# Varying a nanobody against a DUF2513 protein

The target, a DUF2513 domain-containing protein from Herbaspirillum: MKRDKALMGEILKQLASFGTLYGDVEKIQSALPGQVAPEVILHHLRLLYDRGLAAVDMHNFWRVTDQGYDALEAGGDLFSKHDAPPPGHRGIDN

The starting nanobody: QVQLVETGGGLVQPGGSLRLSCTASGFGIKFYSMNWVRQAPGKGLEWLSLIMGAFGFPSYADSVKGRFTISRDNAKNTLYLQMNSLQPDDTAVYFCARMKRNEDRPGEDIFAHWGQGTQVTVSS

Co-folded model of the target and the binder:
């Protein structure tokens, strides 16, 4: 499945608009322009997680991280290699 | 429409094992945290386990940790609960459930959908 940079930015923007710890795939899908399959949304959520821009809790609700807000405030440069956190442990809230 | 169907319950001897299945239709289980809960006779609901939609990480209640294993097969849209070392106090109706944020009451998460349950009886 391809990486769509514009979709990553749009998903992050929509998550930021939902407030604190609320954002599942259905809510994101409803907020996105056009018809985006749930599989595509989940793939891009995982990519945002890999970059430390989004986090997810044990109930599968997504939120924007502090780094994600930095990226949104910097005009959406999500792909700076210097800012990418290590994958794996970051962003799982419990 | 969203539907969950539990199967695999039955009568088993103490110390025995059983595998429960929960087949979902109308949605993909990979997009949600899927849960197992049970209700023993005359008692309230007891949460047992979940598996996260995004990454498949399991979590367990202390009462079943080490004995029960949650898993899923996303291609079959099916959730499993492997139950080992069963004891009489594991006797209950077992349900699978999908978590969803309650938009009518913000800040309150709910189990939005339930199956009909499957009976597990542990008895000599």
């Amino acid at each position: 499945m391809k990486r769509d940079k514009a979709l990553m930015g749009e998903i992050l923007k929509q998550l930021a608009s939902f407030g604190t710890l609320y954002g599942d795939v259905e809510k994101i899908q409803s907020a996105l322009p056009g018809q985006v399959a749930p599989e595509v949304i989940l793939h891009h959520l995982r990519l945002l997680y890999d970059r430390g821009l989004a986090a997810v809790d044990m109930h599968n609700f997504w939120r924007v991280t502090d780094q994600g807000y930095d990226a949104l405030e910097a005009g959406g440069d999500l792909f700076s290699k210097h800012d990418a956190p290590p994958p794996g442990h970051r962003g799982i809230d419990n | 429409q969203v539907q969950l169907v539990e199967t695999g319950g039955g009568l088993v001897q103490p110390g025995g094992s059983l595998r429960l299945s929960c087949t979902a239709s109308g949605f993909g289980i990979k997009f949600y945290s899927m849960n197992w809960v049970r209700q023993a006779p005359g008692k309230g609901l007891e949460w047992l386990s979940l598996i996260m939609g995004a990454f498949g990480f399991p979590s367990y209640a202390d009462s079943v940790k080490g004995r029960f294993t949650i898993s899923r097969d996303n291609a079959k849209n099916t959730l499993y609960l492997q139950m080992n070392s069963l004891q009489p106090d594991d006797t209950a109706v077992y349900f699978c459930a999908r978590m969803k944020r309650n938009e009518d009451r913000p800040g309150e998460d709910i189990f939005a959908h339930w199956g009909q349950g499957t009976q597990v009886t542990v008895s000599s």

The target site combines helices bearing Glu26, Leu42 and Arg46, strands bearing Val56, Asn60 and Trp62, and loops bearing Leu21, Tyr22 and His59. Numbering is sequential along each chain.

All structures and binding changes here are computed predictions, not measurements. Each trial makes replacements in the template, the best binder so far, and they carry forward only where stated.

## Trial 1: Arginine in place of both Gly53 and Glu103

Problem: In the binder's CDR2 loop, the Gly53 backbone hydrogen-bonds to target Asn60; in CDR3, Glu103 grazes target Lys27. Does the variant bind more tightly or more loosely?

Solution: More loosely, the prediction says. No reliable pose emerges, so contacts cannot explain the loss.

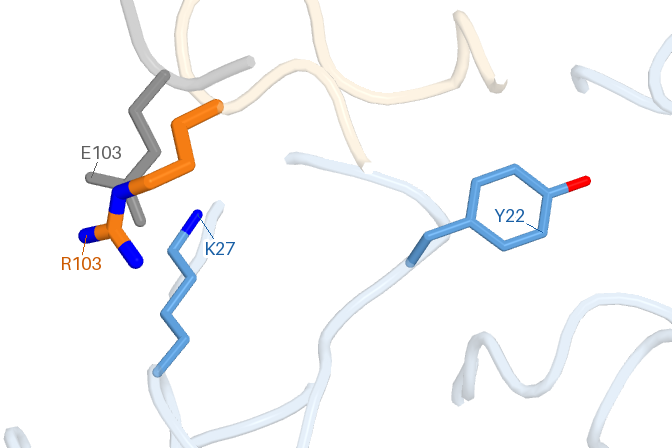
Arginine in place of Glu103 near target Tyr22 and Lys27, with the old side chain gray, the new orange and target residues blue. These views use one predicted model apiece and draw its polar contacts as dashes; a bond that most other predictions lack is treated as absent in the text.

## Trial 2: Threonine in place of Ser33, tyrosine in place of Ala54

Problem: Ser33 in CDR1 hydrogen-bonds to the target backbone at Met58 and Asn60; binder Ala54 meets target Arg46, Asn60 and Trp62. What happens to the strength of the complex?

Solution: It is predicted to fall. The pose is uncertain, though either larger side chain might crowd the site.

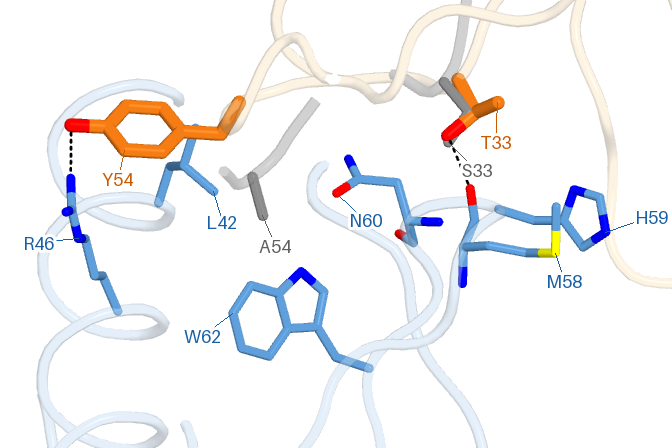
Tyrosine in place of Ala54 and threonine in place of Ser33, near target Met58, Asn60 and Trp62.

## Trial 3: Phenylalanine in place of Tyr32, glutamine in place of Arg101

Problem: Tyr32 in CDR1 hydrogen-bonds to target Glu26; Arg101 in CDR3 lies against target Tyr22 and Phe61. Is binding gained or reduced?

Solution: Gained, as modelled, and this becomes the template. Phe32 rests on target Asp24 and Glu26. Gln101 keeps both aromatic neighbours, reaches target Leu21 and hydrogen-bonds to the target's Tyr22 backbone, a natural partner for an amide. Either replacement could be responsible.

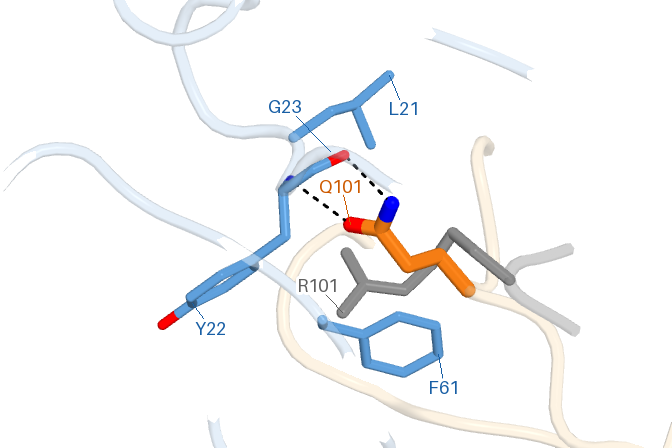
Glutamine in place of Arg101, near target Leu21, Tyr22 and Phe61.

## Trial 4: Proline in place of Phe27, phenylalanine in place of Met52

Problem: Phe27 in CDR1 brushes target Glu26; Met52 in CDR2 lies against target Val56 and Met58. Is binding tighter or looser?

Solution: Much looser, by prediction, with no dependable pose. Proline might distort its loop, or a rigid ring might fit poorly where methionine can bend.

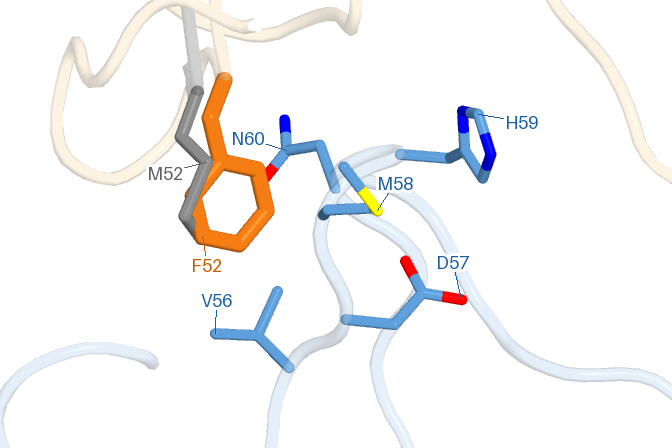
Phenylalanine in place of Met52, near target Val56 and Met58.

## Trial 5: Isoleucine in place of Phe31, phenylalanine in place of Glu103

Problem: Phe31 in CDR1 covers target Val25, Pro38, Glu39 and Leu42; binder Glu103 touches target Leu21. What do these replacements do to the complex?

Solution: They are expected to weaken it. The binder cannot be placed with confidence, leaving the cause open.

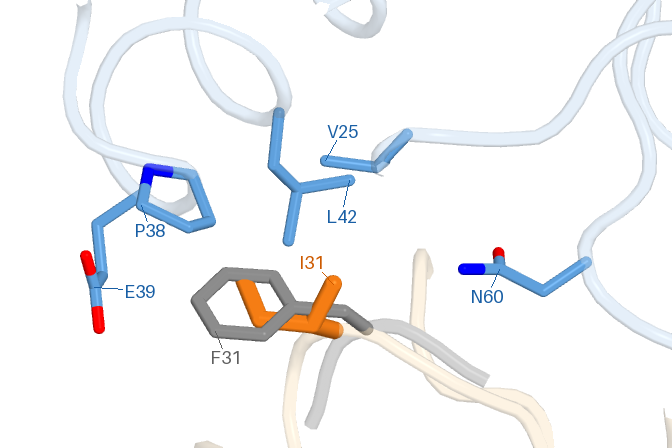
Isoleucine in place of Phe31, near target Val25, Pro38 and Leu42.

## Trial 6: Serine in place of Met99, glutamate in place of Asp109

Problem: In CDR3, Met99 touches target His59 and Asp109 touches target Phe61. Is binding gained or reduced?

Solution: Predicted binding is gained, and both replacements join the template. Ser99 only skims target His59, while binder Glu109 leans against that histidine and hydrogen-bonds to it. The smaller serine may make room for the longer acid, but neither is tested alone.

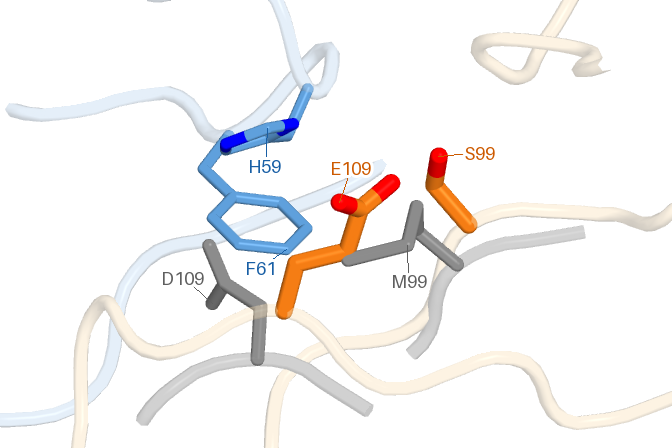
Glutamate in place of Asp109 and serine in place of Met99, near target His59 and Phe61.

## Trial 7: Leucine in place of Phe31, histidine in place of Phe32

Problem: Binder Phe31 covers a largely nonpolar helical patch, and Phe32 rests on target Glu26. Does the variant hold more tightly or more loosely?

Solution: Far more loosely, as computed. His32 hydrogen-bonds to target Glu26, but Leu31 loses target Val25 and Glu39. Leucine may be too small for the patch, though histidine could share the blame.

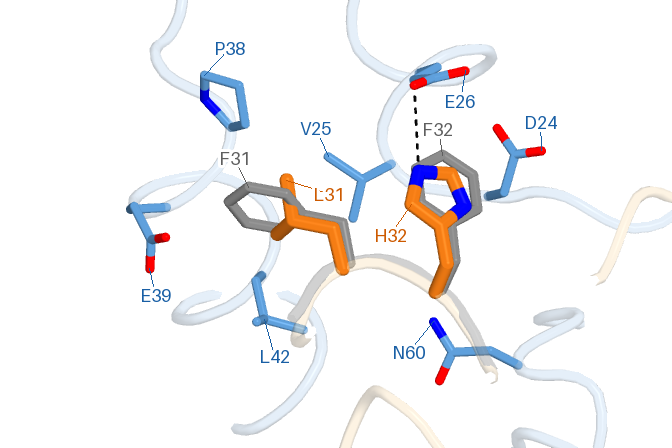
Leucine in place of Phe31 and histidine in place of Phe32, near target Val25, Glu26 and Leu42.

## Trial 8: Tyrosine in place of Phe32

Problem: The binder's Phe32 ring lies against target Glu26. What does adding a hydroxyl do to the complex?

Solution: It weakens the modelled complex. Tyr32 hydrogen-bonds to target Glu26, but binder Arg98 loses its salt bridge to that glutamate. The hydroxyl may compete with a more valuable charge pair.

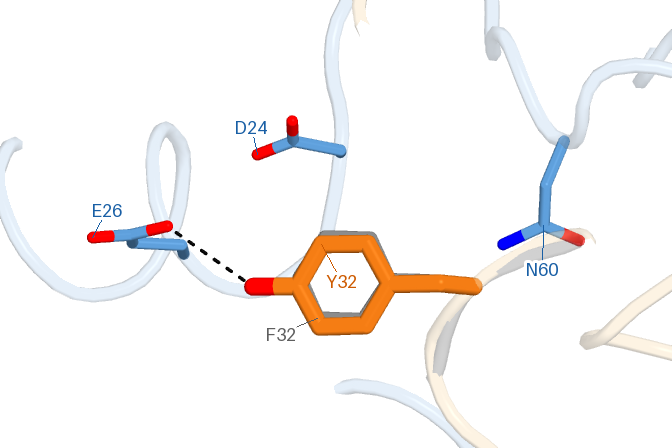
Tyrosine in place of Phe32, near target Asp24 and Glu26.

## Trial 9: Valine in place of Ala54

Problem: Ala54 in CDR2 touches target Trp62, and its backbone hydrogen-bonds to target Arg46 and Asn60. Is binding gained or reduced?

Solution: Gained, by prediction, and valine enters the template. It contacts target Leu42, Arg46, Val56, Asn60 and Trp62, retaining the backbone bond to Asn60 only. Its compact, branched side chain probably fills a largely hydrophobic hollow that alanine leaves partly empty.

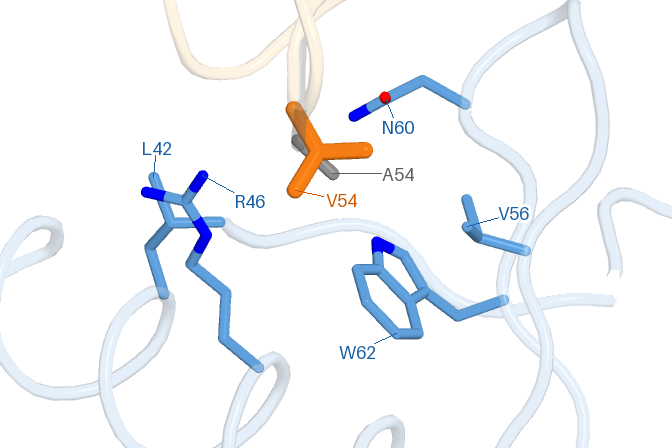
Valine in place of Ala54, near target Leu42, Val56 and Trp62.

## Trial 10: Glutamine in place of Leu50

Problem: Leu50 in CDR2 only grazes target Met58 and His59. Is binding tighter or looser?

Solution: Much looser, in the prediction. Glutamine makes equally faint contact, but binder Ser33 and Gly53 lose hydrogen bonds to target Met58 and Asn60 respectively. Leucine may help position its neighbours.

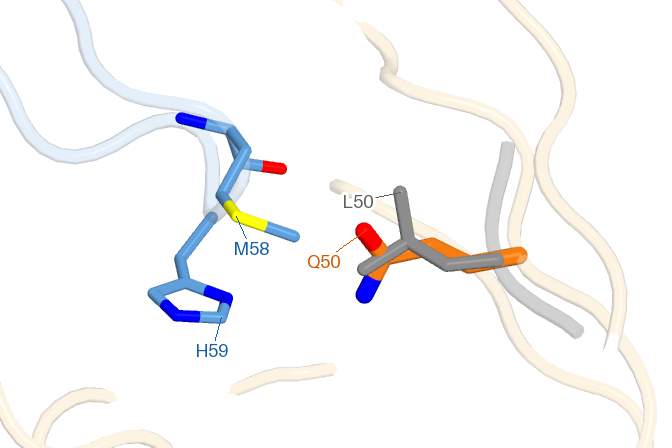
Glutamine in place of Leu50, near target Met58 and His59.

## Trial 11: Proline in place of Phe55, alanine in place of Glu103

Problem: Phe55 in CDR2 meets target Tyr49; binder Glu103 meets target Leu21. What happens to the strength of the complex?

Solution: Its computed strength drops sharply. Pro55 finds no lasting contact, Ala103 scarcely reaches target Leu21, and binder Met52 and Val54 lose target Val56. Proline may reshape CDR2, although either replacement could be costly.

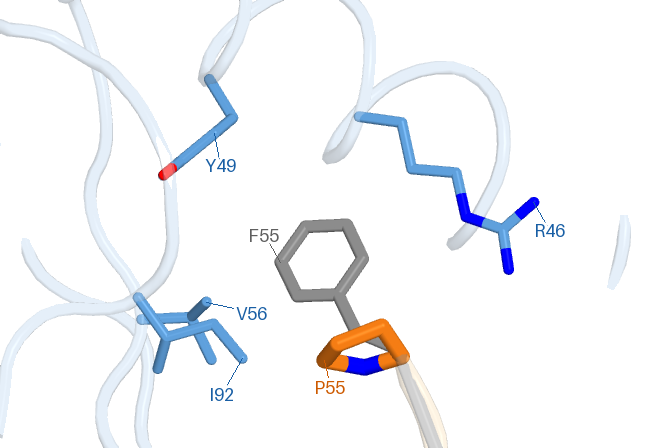
Proline in place of Phe55, near target Arg46, Tyr49 and Val56.

## Trial 12: Isoleucine in place of Ser33, asparagine in place of Gln101

Problem: Binder Ser33 and Gln101 both hydrogen-bond to the target backbone. Is binding gained or reduced?

Solution: Greatly reduced, as predicted, and no trustworthy pose shows why. Isoleucine lacks serine's hydroxyl and asparagine has less reach than glutamine, so either might break those bonds.

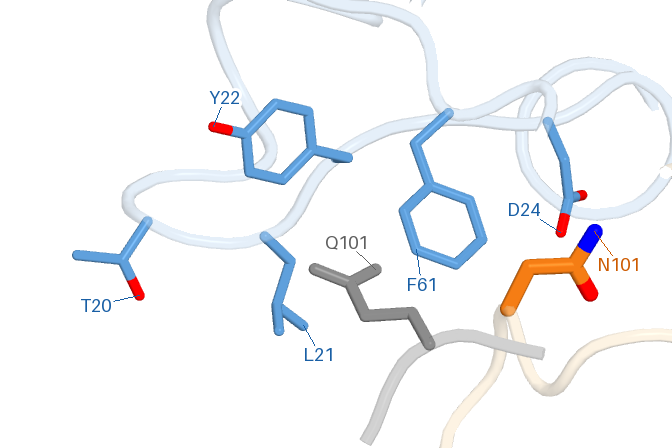
Asparagine in place of Gln101, laid onto the template's pose near target Leu21, Tyr22 and Phe61.

## Trial 13: Glycine in place of Glu103

Problem: Glu103 in CDR3 rests against target Leu21. Does the variant bind more tightly or more loosely?

Solution: Far more loosely, as modelled. Gly103 makes no stable contact, binder Pro106 loses target Thr20 and Leu21, and the hydrogen bond to target His59 passes from binder Glu109 to Ser99. Glycine's flexibility may unsettle the loop.

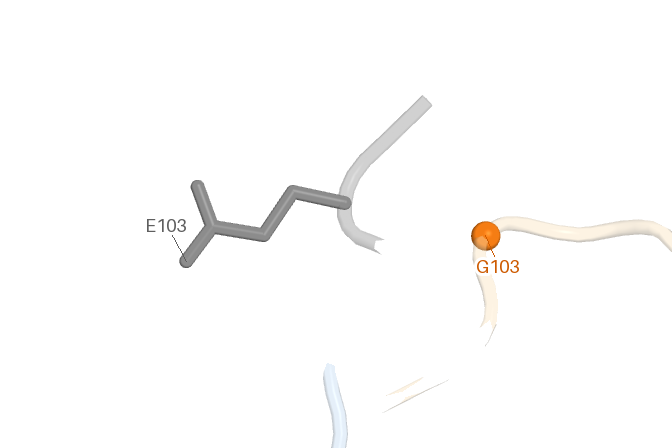
Glycine in place of Glu103, with the template laid onto the new pose and no target residue near enough to draw.

## Trial 14: Glycine in place of Pro106, lysine in place of Glu109

Problem: In CDR3, Pro106 sits against target Thr20 and Leu21, and Glu109 hydrogen-bonds to target His59. What do these replacements do to the complex?

Solution: They are predicted to weaken it. Lys109 forms a salt bridge with target Asp57 but lacks the histidine bond, and Gly106 merely brushes target Leu21. New charge pairing apparently fails to repay the losses.

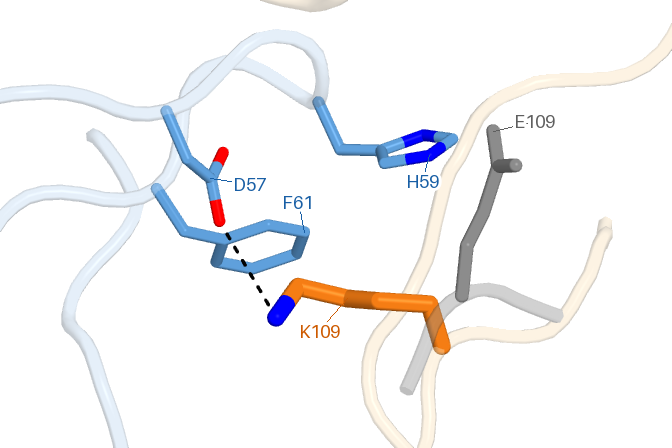
Lysine in place of Glu109, near target Asp57, His59 and Phe61.

## Trial 15: Tyrosine in place of Phe32, phenylalanine in place of Leu50

Problem: Binder Phe32 touches target Asp24 and Glu26; binder Leu50 skims target Met58 and His59. Is binding gained or reduced?

Solution: Expected binding is greatly reduced. Tyr32 keeps the same neighbours and Phe50 presses on target Met58, but binder Gly53 loses its bond to target Asn60. Added bulk may shift CDR2, compounding the cost tyrosine shows alone.

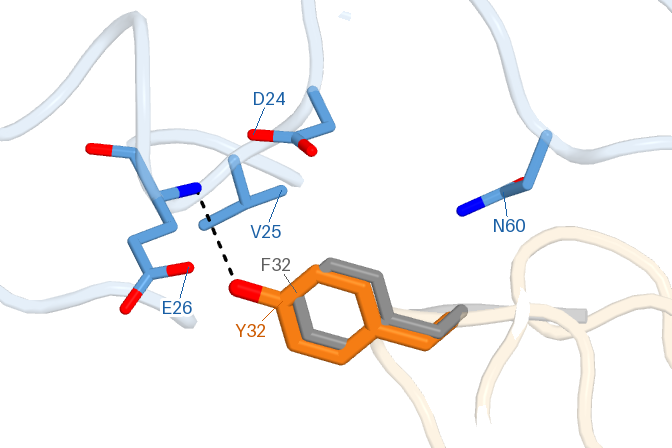
Tyrosine in place of Phe32, near target Asp24, Glu26 and Asn60.

## Trial 16: Tryptophan in place of Gln101

Problem: Binder Gln101 contacts target Leu21, Tyr22 and Phe61, bonding to the Tyr22 backbone. Is binding tighter or looser?

Solution: Much looser, by computation. Trp101 touches target Thr20, Tyr22 and Phe61 without that bond, and binder Glu103 and Pro106 lose target Leu21. The large ring probably displaces the surrounding loop.

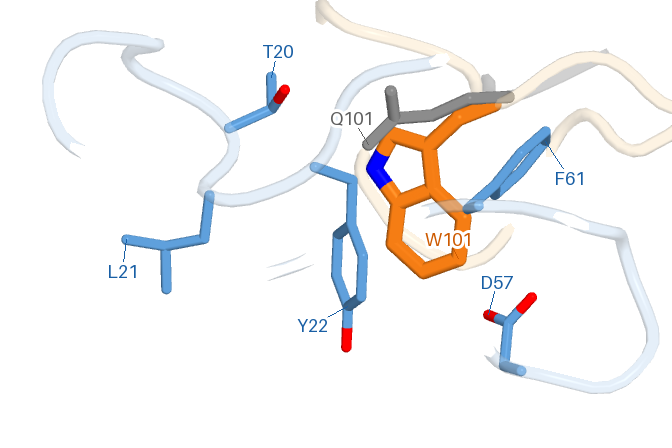
Tryptophan in place of Gln101, near target Thr20, Tyr22 and Phe61.

## Trial 17: Asparagine in place of Leu50, alanine in place of Val54

Problem: Binder Leu50 grazes target Met58 and His59; binder Val54 nestles among target Leu42, Val56 and Trp62. What happens to the strength of the complex?

Solution: Nothing notable is predicted, and the template stays. Asn50 hydrogen-bonds to the target's Met58 backbone, while binder Ser33 loses its bonds to the target backbone. Ala54 covers less surface but regains a backbone bond to target Arg46. Since valine beats alanine in trial 9, asparagine may be compensating.

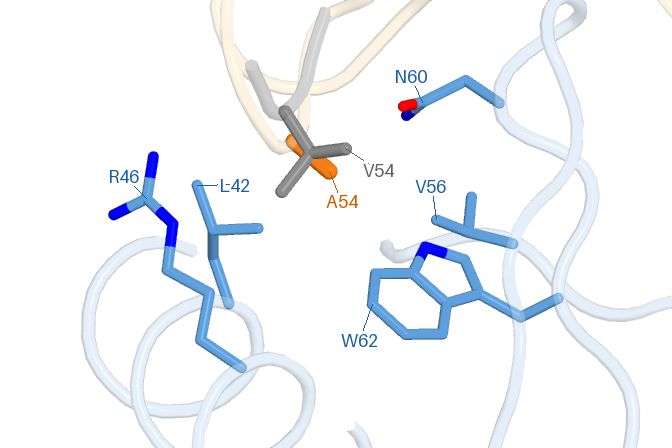
Alanine in place of Val54, near target Arg46, Asn60 and Trp62.

## Trial 18: Alanine in place of Gly53

Problem: The binder's Gly53 backbone hydrogen-bonds to target Asn60. Is binding gained or reduced with an added methyl group?

Solution: Sharply reduced, in the model. Ala53 touches target Asn60, but neither it nor binder Val54 bonds to that residue, and hydrophobic contacts nearby are lost. This close approach seems to leave no room for a side chain.

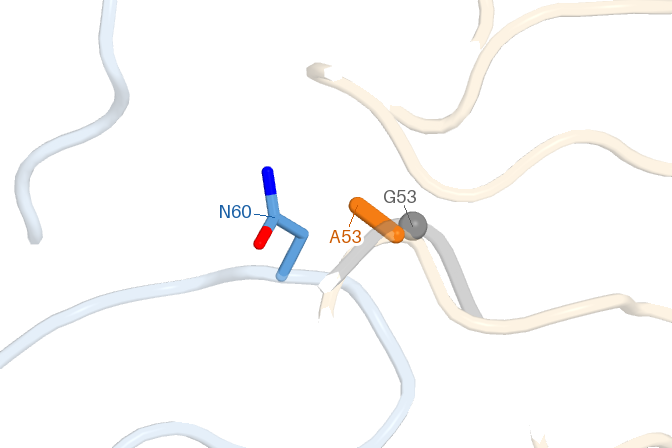
Alanine in place of Gly53, near target Asn60.

## Trial 19: Methionine in place of Phe31, arginine in place of Gln101

Problem: Binder Phe31 covers the helical patch, and Gln101 bonds to the target's Tyr22 backbone. Does the variant bind more tightly or more loosely?

Solution: Far more loosely, the prediction says. Met31 keeps the ring's partners. Arg101 gains a salt bridge to target Asp57 but loses target Leu21 and the backbone bond. That trade may be poor, though methionine could also fit less snugly.

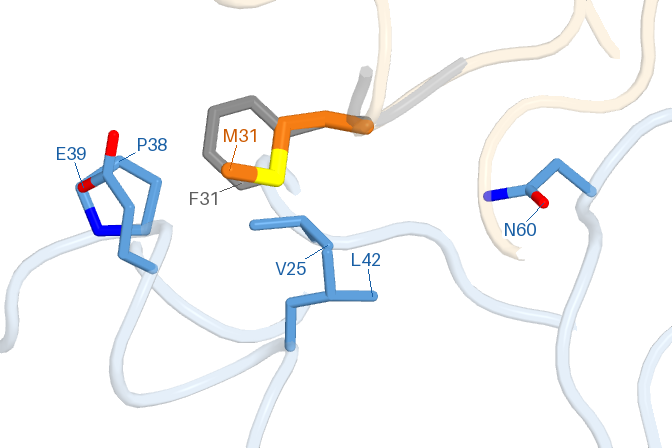
Methionine in place of Phe31, near target Val25, Pro38 and Leu42.

## The resulting design and the target's preferences

The best design overall comes from trial 9: QVQLVETGGGLVQPGGSLRLSCTASGFGIKFFSMNWVRQAPGKGLEWLSLIMGVFGFPSYADSVKGRFTISRDNAKNTLYLQMNSLQPDDTAVYFCARSKQNEDRPGEEIFAHWGQGTQVTVSS

It differs from the start by Phe32, Val54, Ser99, Gln101 and Glu109, and is predicted to bind far better, through a confidently modelled interface.

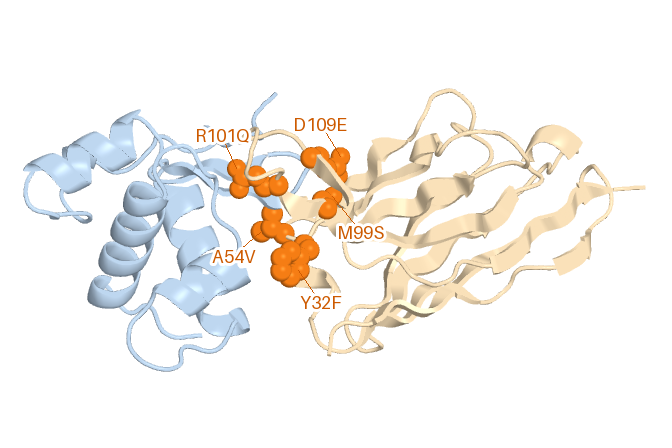
The final complex, with the target pale blue, the binder pale orange and side chains that differ from the start as orange spheres.

The predictions favor nonpolar side chains of well-matched size: binder Phe31 on the helical patch, Phe32 beside target Glu26, Val54 against target Trp62, and probably Met52 and Phe55 along target Val56 and Tyr49 respectively. They also favor a close approach to target Asn60, with glycine at binder position 53 and a small hydroxyl side chain at 33.

In CDR3, they favor Gln101 bonding to the target backbone, Glu109 (accompanied by Ser99) reaching target His59, Arg98 pairing with target Glu26, and Glu103 and Pro106 against target Leu21. Several of these preferences rest on paired replacements or on contacts alone.

They disfavor a side chain at binder position 53, tyrosine at 32, glutamine at 50, tryptophan at 101 and glycine at 103. A new hydrogen bond or salt bridge often fails to improve predicted binding when existing contacts are lost along with it.